Side-chain edits in a minibinder against a CBS domain-containing protein

The target was a CBS domain-containing protein from Pseudonocardia.

Target sequence: MKAGDIVEQLPTVTTADLVSTAVRLMAQAHLPGLIIVDEQSRPRTVLPGTQVLRLSVPRTHQEDPALVRTIDEPHADAFWQELGDLTVGDCLPRPPARPATVPPEATLLEVAALMARLRSPLVAVVDRAGVLVGAITLERLLRTLAAAEPGG

Starting binder sequence: SDDDDDDERRREEEEEEFLEALFDFVVVYLMYRENGGSKELRERLESAFQTFESVYERVGKDFEEFRRLYELLKEIYERRQ

Predicted starting complex, target first:
């Protein structure tokens, strides 16, 4: 089983997109982060969900991205107003996270090793031109391994 | 502010420790699966899982995301041959 067999179509953003858009996408798709692409759909870097929360909301009681999607209506307006016109590019870690990329032919071991080495909870799958095919999250990898019949 | 920085640093360190133990197990498991379950790899797999479970109990059980990952990893381990 290879990266191309488990890859998923996940939403992406560019550096020009608003942080509020990125937060909504991560909350809706339950993602630990988003792949940032250029105009040709080539991965540039990864935006970790924790980095967005760290910059965008009070740190004292912000535990994980799931809390963002449960903000009630009165608190939601204040939260979104504080994000304002902040762009994804404004929230990139310094230095920017390396894009964790593999071809579709990568083994699951190679995917796991790359996630571990780069400390990235997701990996982009790219074609020979470097264009994004999709992504693999840590949870997707584990669910694949858990569903596989070991030795029969 | 000191408390906020310490909490963020501690959370980052706990996340790193959990993920390191998790990935150590996954790598050994994939080697075990590819090599037909040698005695040496079976023993390494058991040790890696025991280490991971110890780390989860110490630093991971307070986090919902880590609990889900722990449950998946435990399922993988319990179904090994």
């Amino acid at each position: 089983m290879k990266a191309g067999d488990i890859v998923e179509q996940l939403p992406t953003v560019t550096t020009a997109d608003l942080v509020s858009t990125a937060v909504r996408l991560m909350a809706q798709a339950h993602l630990p982060g988003l792949i940032i692409v250029d105009e040709q759909s080539r991965p540039r870097t990864v935006l970790p969900g924790t980095q967005v929360l760290r910059l965008s909301v009070p740190r004292t009681h912000q535990e994980d991205p799931a809390l963002v999607r449960t903000i009630d209506e009165p608190h939601a307006d204040a939260f979104w107003q504080e994000l304002g016109d902040l762009t994804v590019g404004d929230c990139l870690p310094r230095p920017p996270a390396r894009p964790a990329t593999v071809p579709p032919e990568a083994t699951l071991l190679e995917v796991a090793a790359l996630m571990a080495r780069l400390r990235s909870p997701l990996v982009a799958v790219v074609d020979r031109a470097g264009v994004l095919v999709g992504a693999i999250t840590l949870e997707r990898l584990l669910r694949t391994l858990a569903a596989a019949e070991p030795g029969g | 502010s000191d408390d906020d920085d310490d909490d963020e640093r501690r959370r980052e360190e706990e996340e790193e420790e959990f993920l390191e133990a998790l990935f150590d197990f996954v790598v050994v498991y994939l080697m075990y699966r590819e090599n037909g379950g040698s005695k040496e790899l079976r023993e390494r797999l058991e040790s890696a899982f025991q280490t991971f479970e110890s780390v989860y109990e110490r630093v991971g059980k307070d986090f919902e995301e880590f609990r889900r990952l722990y449950e998946l990893l435990k399922e993988i381990y319990e179904r090994r041959q």

All complexes described here were computer models, so every structure and binding outcome was a prediction rather than a measurement.

The first variant, Leu22Lys in the binder's first helix, was predicted to diminish binding greatly relative to the starting design. Leu22 had rested against the target's Leu138 and Leu142, whereas the lysine variant could not be placed reliably on the target. Burying a charge between those leucines was probably costly.

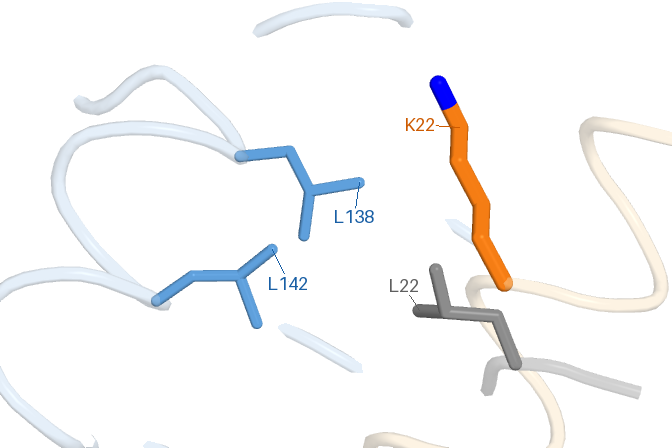
Leu22Lys beside target Leu138 and Leu142, with the old side chain gray, the new one orange and target residues blue. These views use one predicted model apiece and draw its polar contacts as dashes; only those that persist from model to model count as bonds in the text.

Arg11Tyr + Glu12Asp + Ile76Asn was predicted to diminish binding. Binder Arg11 had no lasting contact, but Glu12 had formed a salt bridge with target Arg54, and Ile76, in the binder's third helix, had met target Leu142, Leu145 and Ala146. No dependable complex emerged, perhaps because asparagine suited that nonpolar patch poorly or aspartate lacked reach.

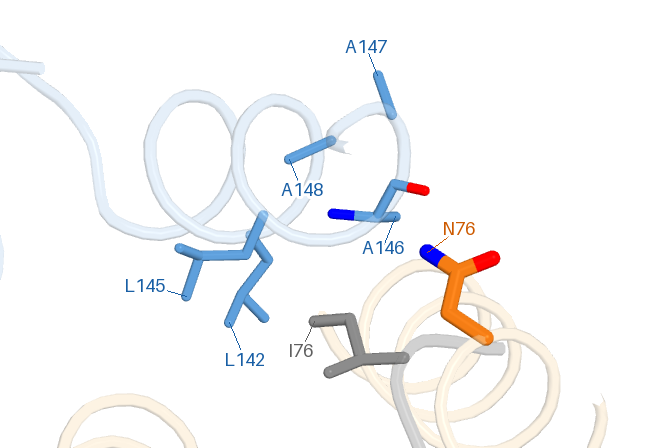
Ile76Asn, overlaid on the earlier pose, with target Leu142, Leu145 and Ala146.

Glu75Asn alone also diminished predicted binding. The glutamate had leaned on target Ala146, and without it the binder's placement became uncertain. Asparagine is a poor helix former and may have unsettled the third helix.

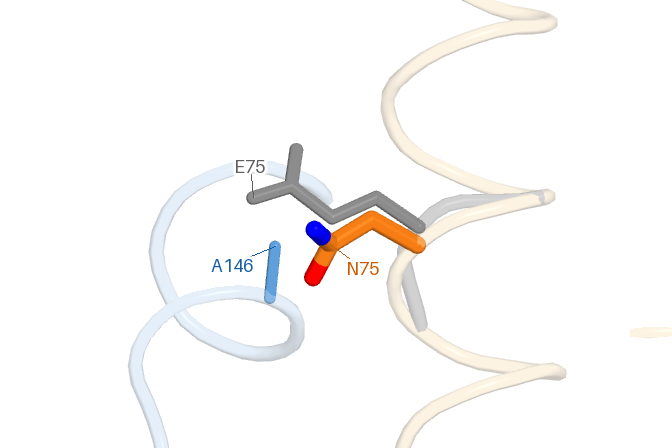
Glu75Asn next to target Ala146.

Leu22Trp was predicted to diminish binding sharply. No convincing arrangement replaced the leucine's fit against target Leu138 and Leu142. Since both lysine and the bulky, hydrophobic tryptophan fared badly, this site appeared to select for size as well as nonpolar character.

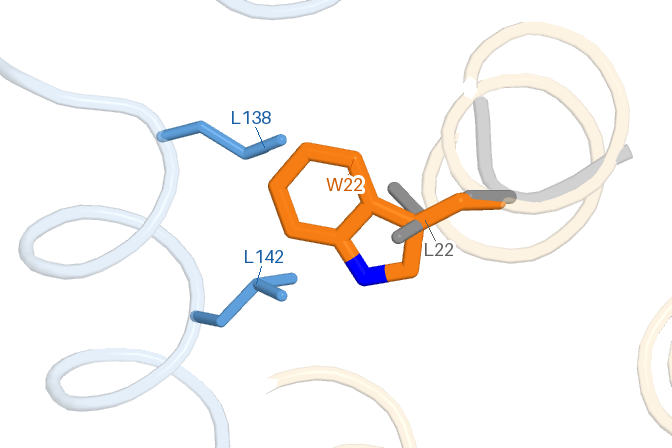
Leu22Trp, overlaid on the earlier pose, with target Leu138 and Leu142.

With Val27Ala + Arg68Glu + Arg80Lys, predicted binding diminished, and the complex was poorly defined. Binder Val27 had touched target Leu109, while binder Arg68 had paired with target Glu139 despite the target's Arg143 nearby. Arg80, in a binder loop, had no regular partner. Reversing the charge facing Glu139 or shrinking the valine could each have contributed.

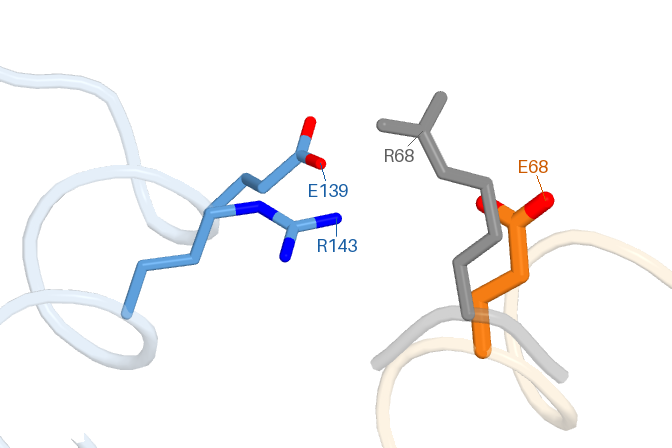
Arg68Glu near target Glu139 and Arg143.

Leu69Glu was predicted to boost binding and replaced the starting design as the running best. This third-helix leucine had lain against target Glu139 and Leu142; glutamate kept only Leu142, presumably through its methylene groups. Elsewhere, binder Glu12 settled against target Arg54, while binder Leu22 and Glu75 eased away from target Leu142 and Ala146, respectively. These contacts did not readily explain the gain.

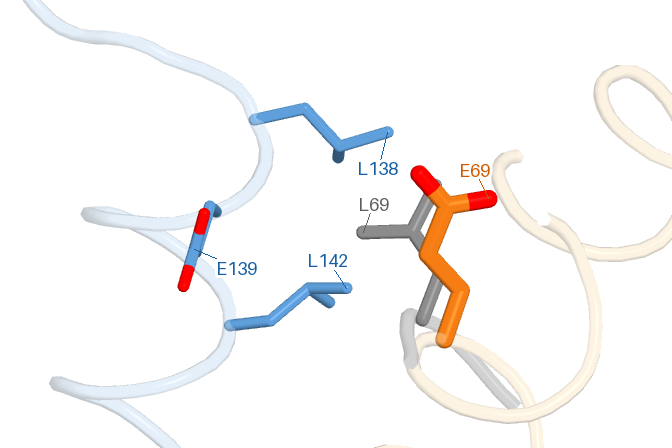
Leu69Glu with target Leu138, Glu139 and Leu142.

Added to that design, Tyr29Ala + Glu34Gln + Arg79Met diminished predicted binding. The first two edits left only glancing contact with target Leu145 and Leu109, respectively. Methionine lay against target Ala146 and Ala148 but could not supply arginine's hydrogen bond to the Ala146 backbone. Binder Glu12 also lost target Arg54, and gains such as a hydrogen bond from binder Arg33 to the backbone of target Thr144 apparently did not compensate.

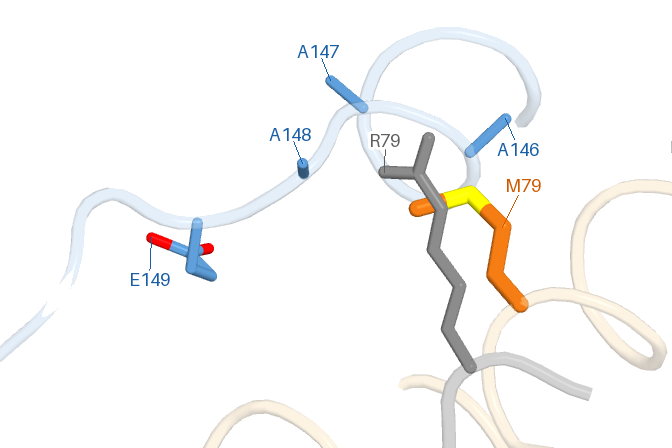
Arg79Met beside target Ala146 through Glu149.

Glu15Arg + Glu75Tyr + Ile76Ala left predicted binding about the same and was not kept. Binder residue 15 merely grazed the target, at Thr50 before and Glu63 after. Alanine retained target Leu145 and Ala146 but gave up Leu142, while tyrosine made fuller contact with Ala146. The larger neighbor may have offset the smaller one.

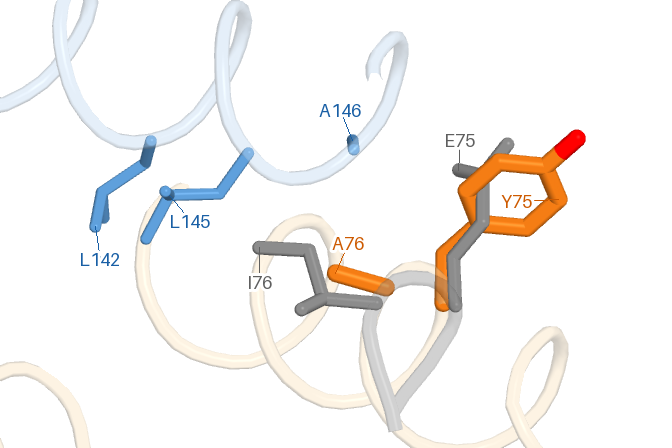
Ile76Ala and Glu75Tyr with target Leu142, Leu145 and Ala146.

Phe23Met + Val27Thr + Leu73Ser was predicted to diminish binding severely, leaving no trustworthy bound structure. In the running best, binder Phe23 had covered target Met115, Ala116 and Leu138, with Val27 on target Ala112 and Leu73 on target Leu142. Removing the ring and introducing hydroxyl groups probably eroded this hydrophobic center, though no edit could be singled out.

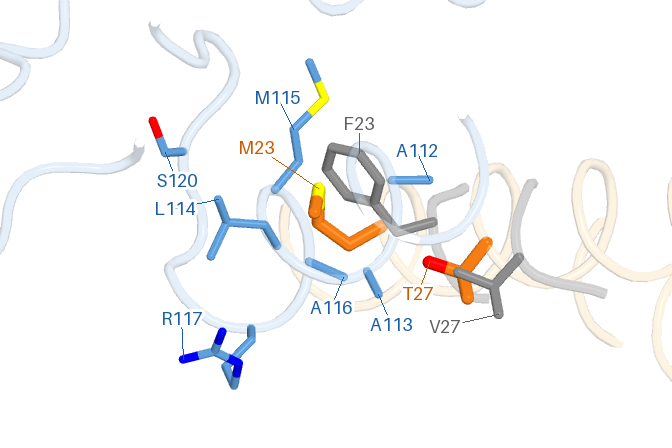
Phe23Met and Val27Thr, overlaid on the earlier pose, near target Ala112, Met115 and Ala116.

Glu12Tyr + Arg68Lys + Leu72Lys likewise greatly diminished predicted binding, and its placement was unresolved. Tyrosine could not preserve the salt bridge to target Arg54, although Lys68 kept a charge suited to target Glu139. Binder Leu72 had nestled against target Leu142 and Arg143, so a lysine there plausibly faced both a nonpolar surface and a like charge.

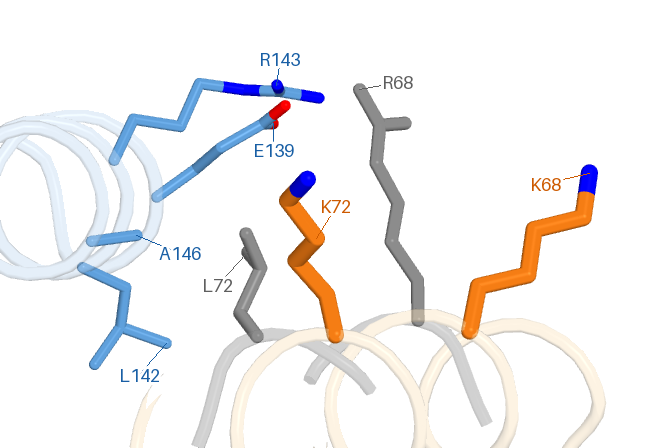
Leu72Lys and Arg68Lys, overlaid on the earlier pose, with target Glu139, Leu142 and Arg143.

Asp5Glu + Glu65Gln + Leu73Ile was predicted to boost binding, and these edits joined Leu69Glu in the running best. Binder positions 5 and 65 made no persistent target contact before or after, and isoleucine only brushed target Leu142, where leucine had sat firmly. The contacts offered no explanation, though better helix formation or reduced negative charge might have helped.

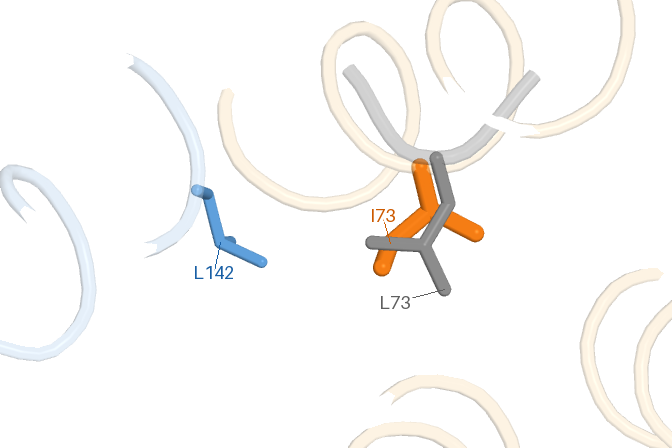
Leu73Ile next to target Leu142.

For Leu30Val + Glu69Asp + Leu72Glu, the prediction was greatly diminished binding. Valine still reached target Leu108 and Leu109 but no longer Leu145, and aspartate lost target Leu142. Glutamate at position 72 scarcely met Leu142, whereas leucine had engaged both it and target Arg143. The binder shifted, its Ile76 leaving target Leu145 and Ala146 and its Arg79 losing the backbone hydrogen bond. Shorter or more polar side chains seemed to have loosened the third helix's hold.

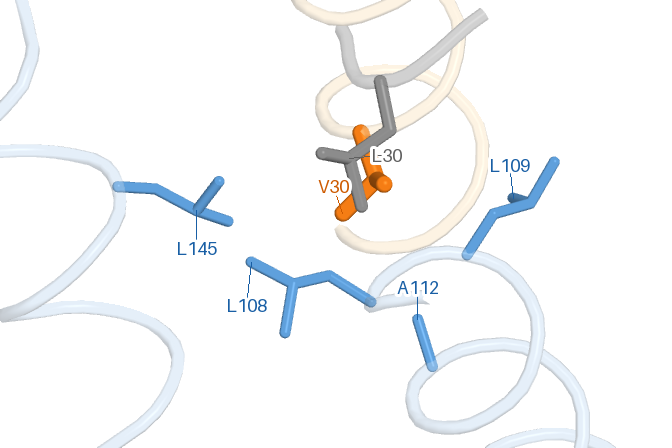
Leu30Val among target Leu108, Leu109, Ala112 and Leu145.

Glu20Gln + Val27Ala + Glu69Val was predicted to diminish binding steeply and yielded no credible complex. The original residues had provided a salt bridge to target Arg119 and contact with target Leu109 and Leu142, respectively. The lost charge, alanine's short reach and valine's weaker helix preference were all possible causes.

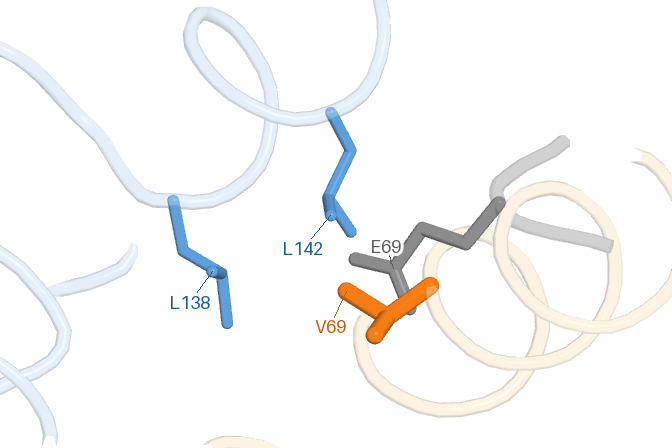
Glu69Val beside target Leu138 and Leu142.

Glu16Gln + Glu20Asp + Tyr29Leu made little difference to predicted binding and was set aside. Binder Glu16 and Glu20 had both formed salt bridges with target Arg119; glutamine gave up its bridge, but aspartate preserved the other. Leucine made slighter contact with target Leu145 than tyrosine had, while binder Arg33 gained a possibly compensating hydrogen bond to that residue's backbone.

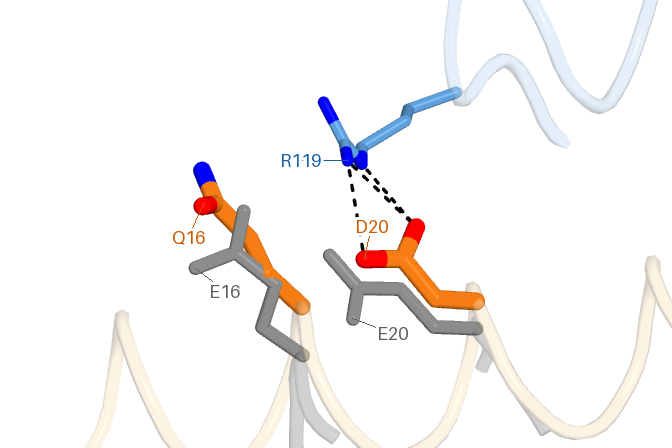
Glu20Asp and Glu16Gln near target Arg119.

Glu16Leu also left predicted binding essentially unchanged, so the running best stood. The salt bridge to target Arg119 gave way to a faint touch, and binder Leu30 slipped off target Leu145. The charge at position 16 appeared dispensable, perhaps because binder Glu20 remained available to the same arginine.

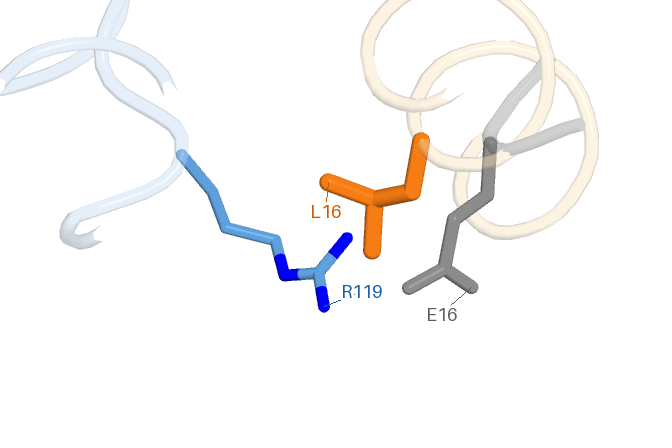
Glu16Leu beside target Arg119.

Glu8Val + Glu20Asp + Arg79Lys was predicted to boost binding and became the running best. Binder residue 8 exchanged a marginal contact with target Gln62 for one with target Arg54. Aspartate maintained the salt bridge to target Arg119, and lysine the hydrogen bond to the backbone of target Ala146. With contacts so similar, the source of the gain remained unclear.

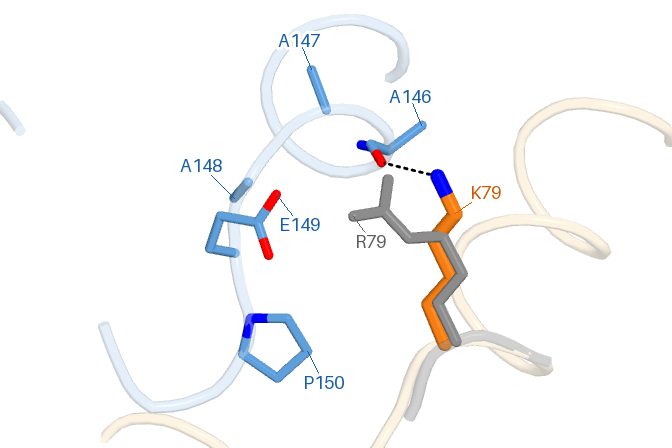
Arg79Lys beside target Ala146 through Pro150.

The best design overall carried Asp5Glu + Glu8Val + Glu20Asp + Glu65Gln + Leu69Glu + Leu73Ile + Arg79Lys, which together were predicted to boost binding greatly over the start.

Final binder sequence: SDDDEDDVRRREEEEEEFLDALFDFVVVYLMYRENGGSKELRERLESAFQTFESVYERVGKDFEQFRREYELIKEIYEKRQ

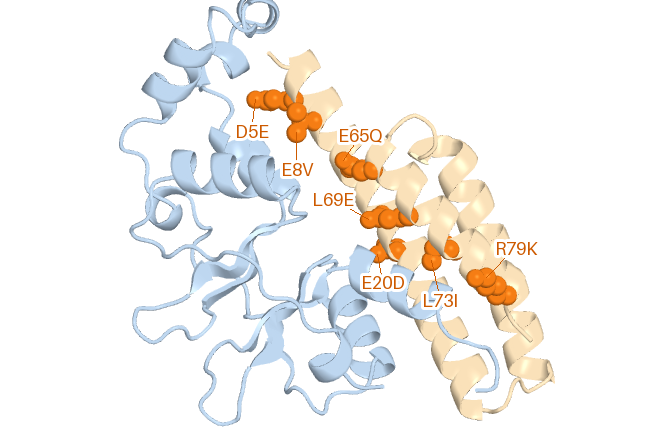
The whole final complex, with the target pale blue, the binder pale orange and side chains that differ from the start as orange spheres.

For this target, the predictions favored a binder that covered the nonpolar surface of the helices bearing Leu108 to Ala116 and Leu138 to Ala146. The binder's first helix did so with a medium-sized aliphatic Leu22, an aromatic Phe23, and Val27, Tyr29, Leu30 and Met31; its third helix added Leu72 and Ile76. Of these, only Leu22 was tested alone, and position 76 tolerated alanine in a variant with tyrosine at 75.

Around that center, the favored binder had an acid at position 20 for target Arg119, arginine at 68 for target Glu139, glutamate rather than leucine at 69, and lysine or arginine at 79 to donate a hydrogen bond to the target backbone. The predictions argued against lysine or tryptophan at binder position 22 and asparagine at 75. Less certainly, because the edits came in groups, they also disfavored removing the ring at 23, shortening 27, 30 or 69, or placing polar side chains at 27, 72, 73 or 76.